Student: What surface of the target does this binder cover?

Tutor: The target is an ArsR family transcriptional regulator from Micrococcales. The binder covers a helical surface toward the end of the chain, where hydrophobic side chains lie among arginines and lysines, plus a patch near the beginning. All structures and outcomes here are computed rather than measured, with changes in binding reflecting how a structure prediction model rates each interface.

Student: The target sequence is: MPATDELSRVFSALADPTRRDILTRLSHGPISVGELAAPYPISRPAVSQHLGVLESAGLVERTVDAQWRQCSIREEGLDDASAWIAERKAEWNERFDLLEERIREKRRQGATP

And the starting minibinder is: SEEEDEKLANEELAELAETFIAETKIFANPAAQVFLSEEEQEKLGMLLAMAEEALAELEEEEES

Structure prediction before any mutation:
């Protein structure tokens, strides 16, 4: 699976609540690095480190527009992780009805007169 | 025999419950939960509880 590093980087990047909030804000459009950092209680270097993790995972990109540095989301960065999760959900849905039915059968057998 | 059929069914139920728990562990991770709706998270929690209860009941039967 070519995603050993890429998929792991995506999930590691998403494990932090600050990084998830950054991605939510970027989903509404590009934001300057300064504006992005303003609402967080952490230092600008710490925010820059978060952005580096997101960029290394392929989830954001940084661009320069005139003298402004901007961050934007790379929506393609989530495609492999989303597909992997969808496959897991499909597998557990298939087993979900079976598990529920077997539990009900077991309890009925235990309740026979 | 009926006793052998019941034991096999219990082993199959235990395996299904254990597999479900193992396969859904990833969704306890906050990163994976980003991909679940609130309704899906509630349903998963309910089914995990059912699977864990089923395993506990089967273990009690084996010990008695």
């Amino acid at each position: 699976m070519p995603a050993t590093d890429e998929l792991s980087r995506v999930f590691s990047a998403l494990a932090d609540p600050t990084r998830r909030d950054i991605l939510t804000r970027l989903s509404h459009g590009p934001i300057s690095v300064g504006e992005l950092a303003a609402p967080y209680p952490i230092s600008r270097p710490a925010v820059s480190q978060h952005l580096g993790v997101l960029e290394s995972a392929g989830l954001v990109e940084r661009t320069v527009d005139a003298q402004w540095r901007q961050c934007s989301i790379r929506e393609e960065g989530l495609d492999d992780a989303s597909a992997w999760i969808a496959e897991r959900k499909a597998e557990w849905n298939e087993r979900f009805d079976l598990l529920e039915e077997r539990i009900r059968e077991k309890r009925r057998q235990g309740a026979t007169p | 025999s009926e006793e052998e059929d019941e034991k096999l069914a219990n082993e199959e139920l235990a395996e299904l419950a254990e597999t479900f728990i193992a396969e859904t562990k990833i969704f306890a991770n906050p990163a994976a939960q980003v991909f679940l709706s609130e309704e899906e998270q509630e349903k998963l929690g309910m089914l995990l509880a059912m699977a864990e209860e089923a395993l506990a009941e089967l273990e009690e039967e084996e010990e008695s």

How do they meet?

Tutor: The binder has three helices and 64 residues, so higher numbers always belong to the target, and I flag the target's lower ones. Helix 1 runs along the target from W84 to K106. Helix 2 reaches I85 and the target's F11, L14 and R20. Helix 3 follows the stretch from K89 to R107. Each mutant edits the running best, initially this design.

Student: What happens with L to K at position 13, A to D at position 31 and E to A at position 40?

Tutor: The mutant is predicted to bind more weakly and is set aside. It has no reliable placement, so only the old contacts offer clues. L13 rests against R102, I103 and K106, A31 touches the target's F11 and L14, and E40 pairs with K89. Charging two nonpolar contacts and removing a salt bridge could each contribute.

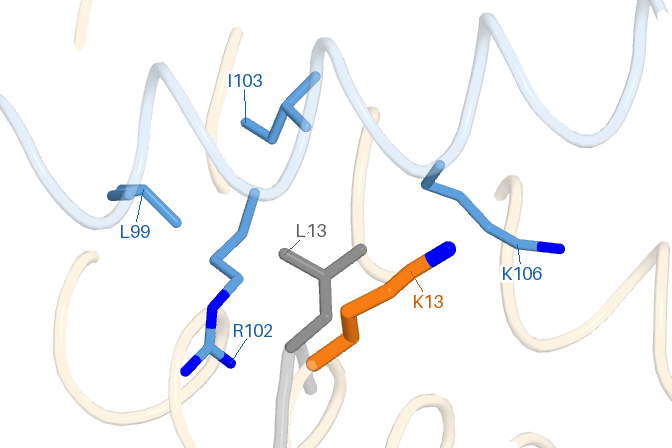
L to K at position 13, overlaid on the earlier pose near L99, R102, I103 and K106, with the old side chain gray, the new one orange and target residues blue. Dashes in these pictures mark polar contacts in a single prediction; the text goes by what most predictions agree on, which may be fewer bonds.

Student: What about E to K at position 6, A to I at position 17 and F to M at position 35?

Tutor: The modelled interface deteriorates, and the pose is uncertain. E6 and A17 only graze the target, whereas F35 in helix 2 sits against the target's L14, A81, S82 and I85. Losing that ring is the likeliest cause, though it is not isolated.

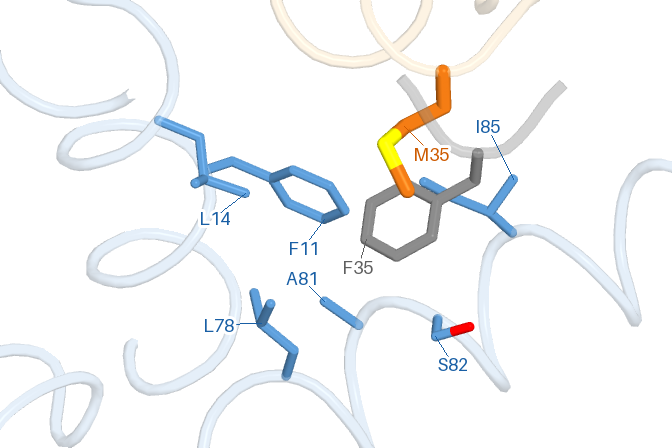
F to M at position 35, with the target's F11, L14, A81 and I85.

Student: And T to E at position 19 with L to R at position 47?

Tutor: This is expected to be a stronger binder, and it becomes the running best. In helix 1, T19 hardly reaches R95, while E19 forms a salt bridge with it. In helix 3, R47 keeps leucine's contact with F96 and adds a hydrogen bond to N93, as suits a long side chain with a polar tip. Either edit could supply the gain.

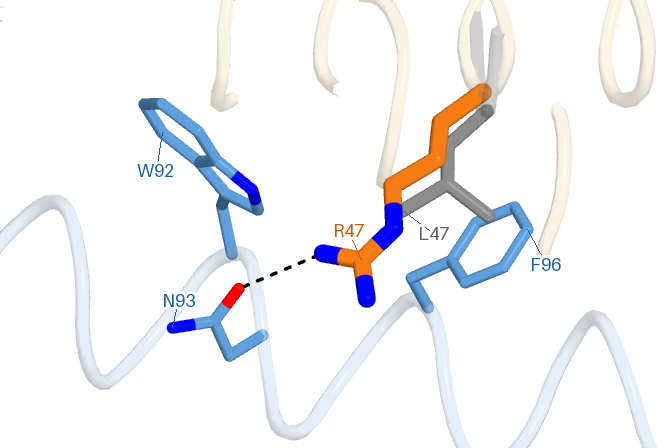
L to R at position 47, with the target's W92, N93 and F96.

Student: How about T to V at position 24 and F to G at position 35?

Tutor: Predicted binding is weaker, so neither stays. G35 retains a backbone hydrogen bond to K89 but has no side chain to fill the hydrophobic patch around the target's F11, L14 and I85. V24 also loses most of threonine's contact with W92.

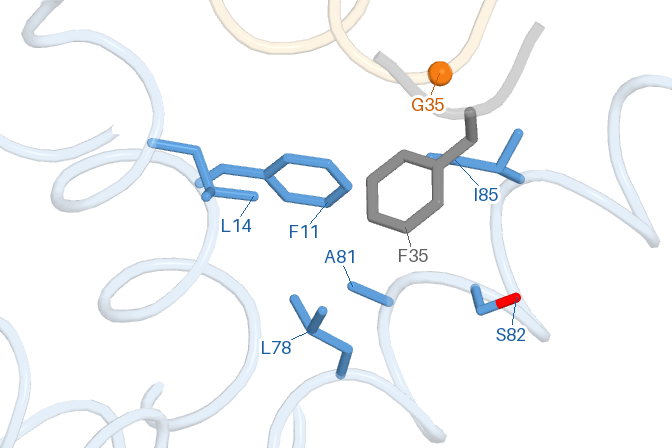
F to G at position 35, with the target's F11, L14, A81 and I85.

Student: What of E to D at position 12, F to E at position 27 and M to I at position 50?

Tutor: The modelled interface rates about the same, and the running best stands. D12 preserves the salt bridge to R102, and I50 still meets F96. E27 gives up the ring's contacts with I85, R88 and W92, but new ones elsewhere, including the binder's N29 against W92, may compensate.

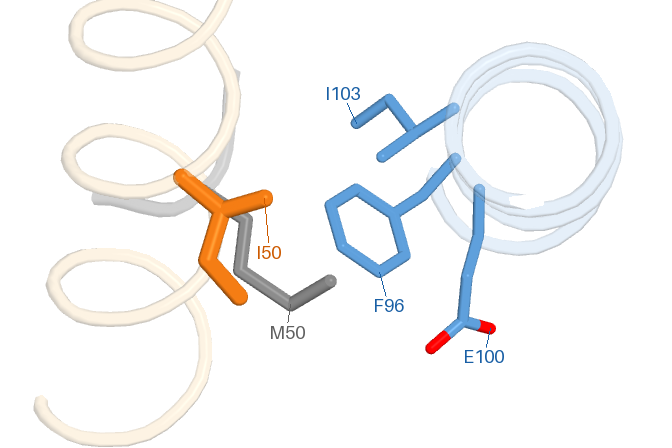
M to I at position 50, with the target's F96, E100 and I103.

Student: And R to T at position 47 with E to L at position 57?

Tutor: That mutant is predicted to bind much more weakly. T47 still touches F96 but lacks the hydrogen bond to N93, and L57 loses glutamate's salt bridge to R107. Helix 3 thus sheds polar links at separate places, which may explain the large drop.

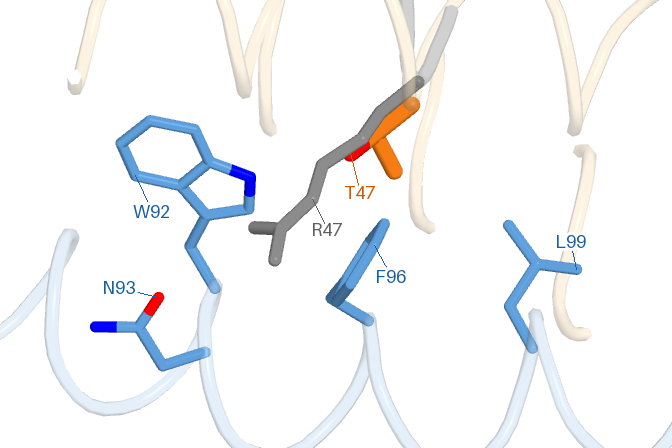
R to T at position 47, with the target's W92, N93, F96 and L99.

Student: What comes of D to A at position 5, A to L at position 9 and L to V at position 44?

Tutor: The modelled interface improves, and all three edits carry forward. Their own contacts do not explain it: positions 5 and 9 have no lasting contact before or after, and V44 meets W92 as leucine does. The effect may be indirect, since the binder's T24 gains a hydrogen bond to W92 and F27 now touches K89.

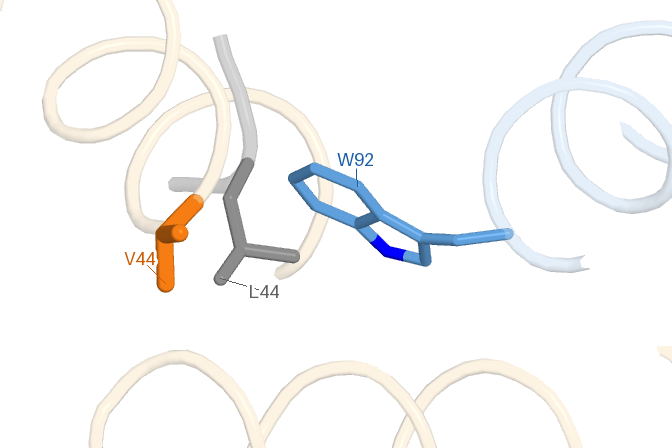
L to V at position 44, with the target's W92.

Student: How do F to W at position 27, K to F at position 43 and E to M at position 57 fare?

Tutor: The result is expected to be a weaker binder. W27 keeps phenylalanine's partners, R88, K89 and W92, while F43 loses lysine's faint touch on W92. M57 trades the R107 salt bridge for contact with K106. That trade, or F35 slipping off L78 and A81, could be responsible.

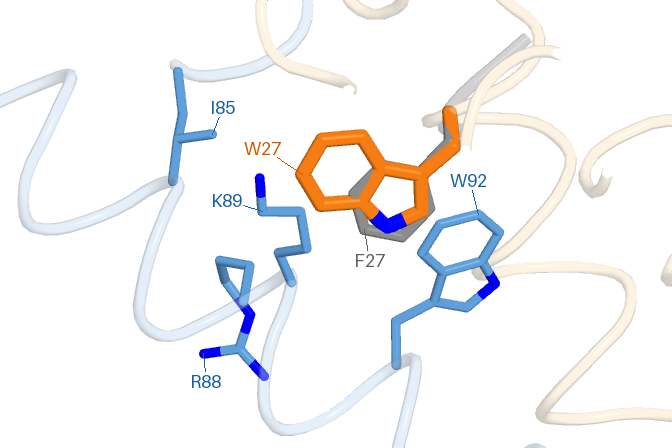
F to W at position 27, with the target's I85, R88, K89 and W92.

Student: What about F to N at position 20, P to W at position 30 and E to R at position 40?

Tutor: The modelled interface deteriorates sharply, leaving no trustworthy pose. In the running best, F20 nestles among W92, R95, F96 and L99, a space that small, polar asparagine probably fills poorly. R40 would put a positive charge where glutamate pairs with K89. P30 only brushes the target's R20, so that edit is harder to judge.

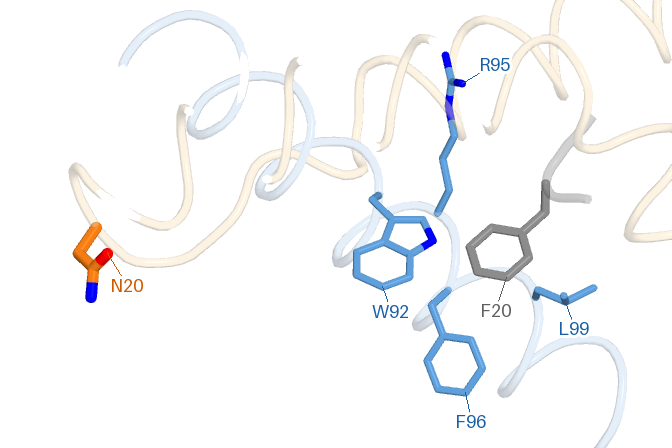
F to N at position 20, overlaid on the earlier pose near the target's W92, R95, F96 and L99.

Student: And E to Q at position 23, T to I at position 24 and F to D at position 27?

Tutor: Binding is predicted to be far weaker. Q23 loses the salt bridge to R95, and both Q23 and I24 lose hydrogen bonds to W92. D27 makes its own hydrogen bond to W92 but leaves K89. The earlier mutant with glutamate at 27 holds steady, so an acid there may not be the whole explanation.

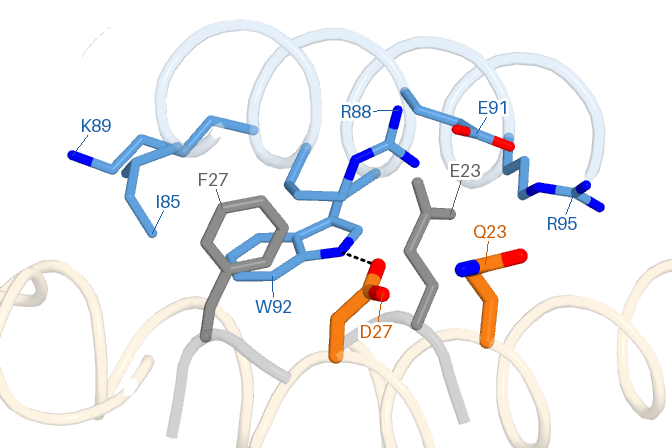
E to Q at position 23 and F to D at position 27, with the target's R88, K89, W92 and R95.

Student: What follows from E to K at position 6, E to S at position 23 and Q to K at position 41?

Tutor: This mutant is predicted to bind more tightly and takes over as the running best. Neither lysine holds a steady contact. S23 still touches R95, giving up the salt bridge but also removing a negative charge beside the target's E91. Relief of that repulsion may help, although Q23 removes the charge too, in a mutant that fares badly. Helix 1 also gains packing against R102 and I103.

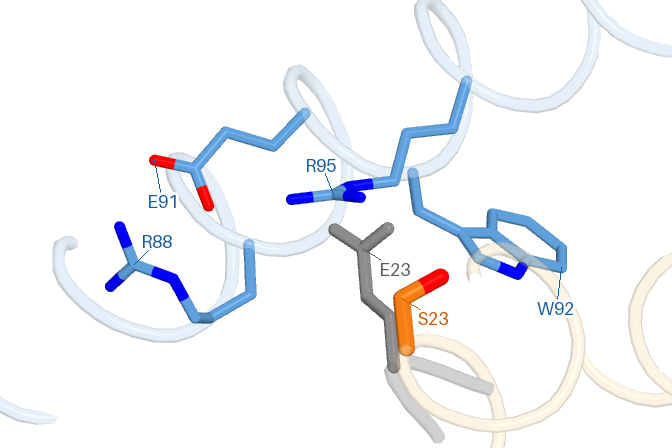
E to S at position 23, with the target's R88, E91, W92 and R95.

Student: How about L to I at position 9, L to E at position 16 and K to E at position 43?

Tutor: Predicted binding is essentially unchanged, and the edits are not kept. L9 by now lies against R102, E105 and K106, whereas I9 just skims R102. E16 leaves L98 and L99 but stays against R102, whose opposite charge may offset the loss. Position 43 remains marginal.

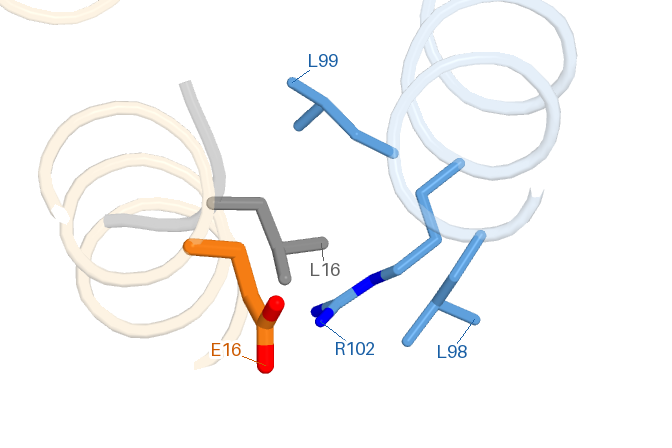
L to E at position 16, with the target's L98, L99 and R102.

Student: What of F to L at position 27, A to K at position 31 and E to D at position 61?

Tutor: A much weaker binder is expected. D61 keeps the salt bridge to K106, but L27 loses R88. K31 leaves the target's L14 for its F11 and a hydrogen bond to its S12. The long lysine may unsettle helix 2, since F35 also loses L78 and S82.

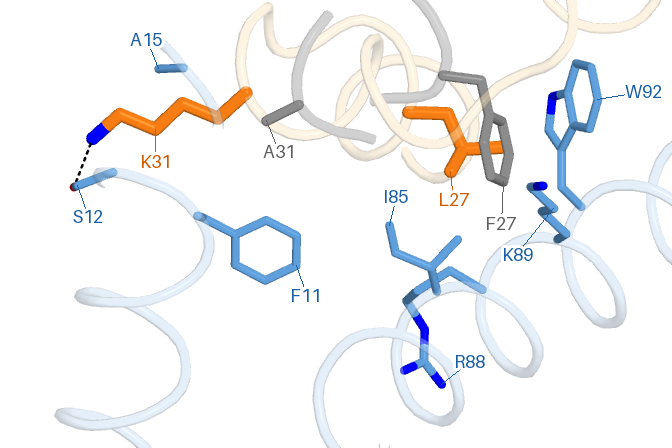
F to L at position 27 and A to K at position 31, with the target's F11, S12, R88, K89 and W92.

Student: And A to S at position 32, F to Y at position 35 and E to Y at position 40?

Tutor: The modelled interface deteriorates greatly. Y35 touches only I85 and K89, perhaps because its hydroxyl suits phenylalanine's largely nonpolar patch poorly. Y40 lies against K89 and W92 without the salt bridge, and S32 loses alanine's already faint contacts.

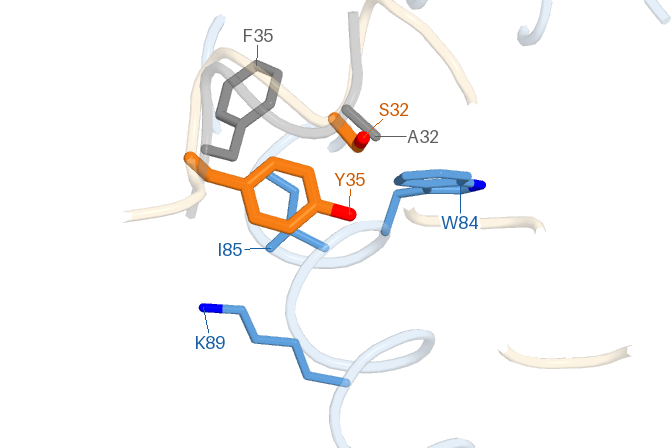
F to Y at position 35 and A to S at position 32, with the old binder overlaid on the new pose near the target's W84, I85 and K89.

Student: What happens with L to M at position 16, N to D at position 29 and R to Q at position 47?

Tutor: It is predicted to bind more weakly. M16 keeps leucine's partners, and loop position 29 stays out of steady contact. Q47 still lies against W92 and F96, but its hydrogen bond goes to W92 instead of N93, while the binder's T24 loses its own to W92. That rearrangement may be the cost.

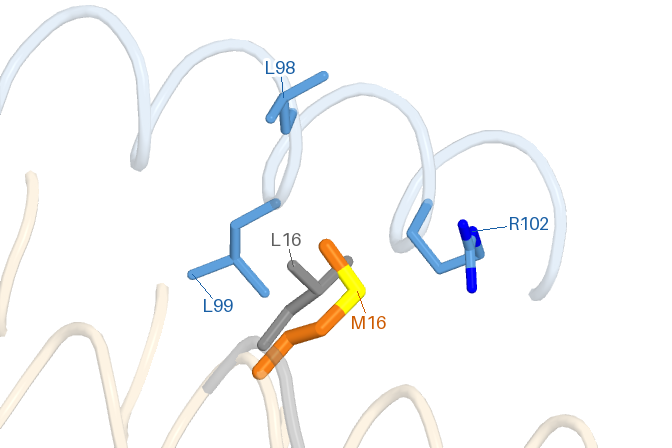
L to M at position 16, with the target's L98, L99 and R102.

Student: How about E to Y at position 12, L to K at position 13 and T to F at position 24?

Tutor: Predicted binding is much weaker, with no dependable placement. Tyrosine cannot reproduce E12's salt bridge to R102, and phenylalanine cannot make T24's hydrogen bond to W92. K13 would bring a positive charge between R102 and K106, where leucine packs.

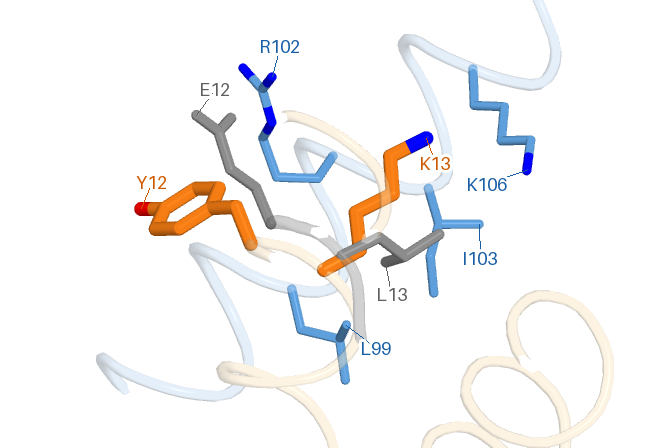
L to K at position 13 and E to Y at position 12, with the target's L99, R102, I103 and K106.

Student: And N to V at position 10, R to M at position 47 and A to Q at position 51?

Tutor: This is expected to be a far weaker binder, and its pose is unresolved. The new side chains would forfeit hydrogen bonds from N10 to K106 and from R47 to N93. Glutamine might also crowd the spot where A51 just reaches L99.

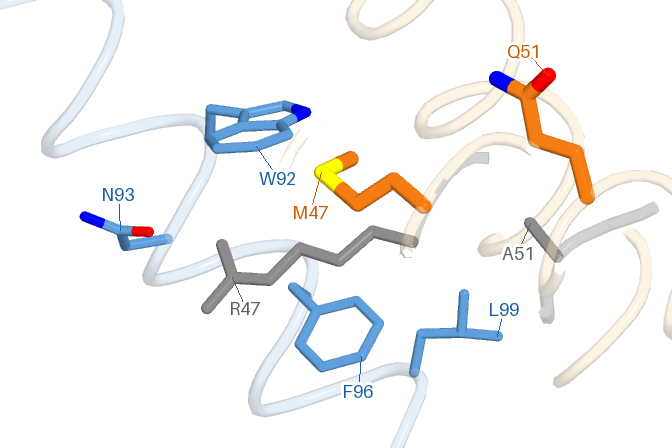
R to M at position 47 and A to Q at position 51, overlaid on the earlier pose near the target's W92, N93, F96 and L99.

Student: Which design comes out best overall?

Tutor: It is this one: SEEEAKKLLNEELAELAEEFIASTKIFANPAAQVFLSEEEKEKVGMRLAMAEEALAELEEEEES

Its new residues are A5, K6, L9, E19, S23, K41, V44 and R47. It is predicted to bind far more tightly than the start, with a confidently modelled interface.

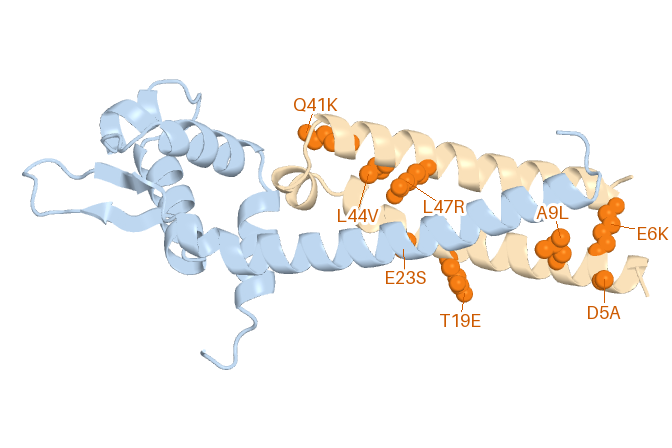
The whole final complex, with the target pale blue, the binder pale orange and side chains that differ from the start as orange spheres.

Student: So what does this target want from a binder?

Tutor: The predictions favor hydrophobic packing bordered by polar links, though grouped edits leave individual roles inferred. On the binder, that means phenylalanine at 35 for the patch around the target's L14 and I85, phenylalanine at 20 among W92, F96 and L99, leucine at 13 against I103, and a small alanine at 31. Around these, they favor arginine at 47 to pack on F96 and bond to N93, threonine at 24 for W92, asparagine at 10 for K106, and acids at 12, 40 and 61 facing R102, K89 and K106.

Positions 9, 16 and 50 appear more forgiving, while the evidence at 27 is mixed, with phenylalanine the safest choice. The predictions argue against lysine at 13, charges at 31, replacing F35 even with tyrosine, and giving up the polar links made by T24, E40 and R47.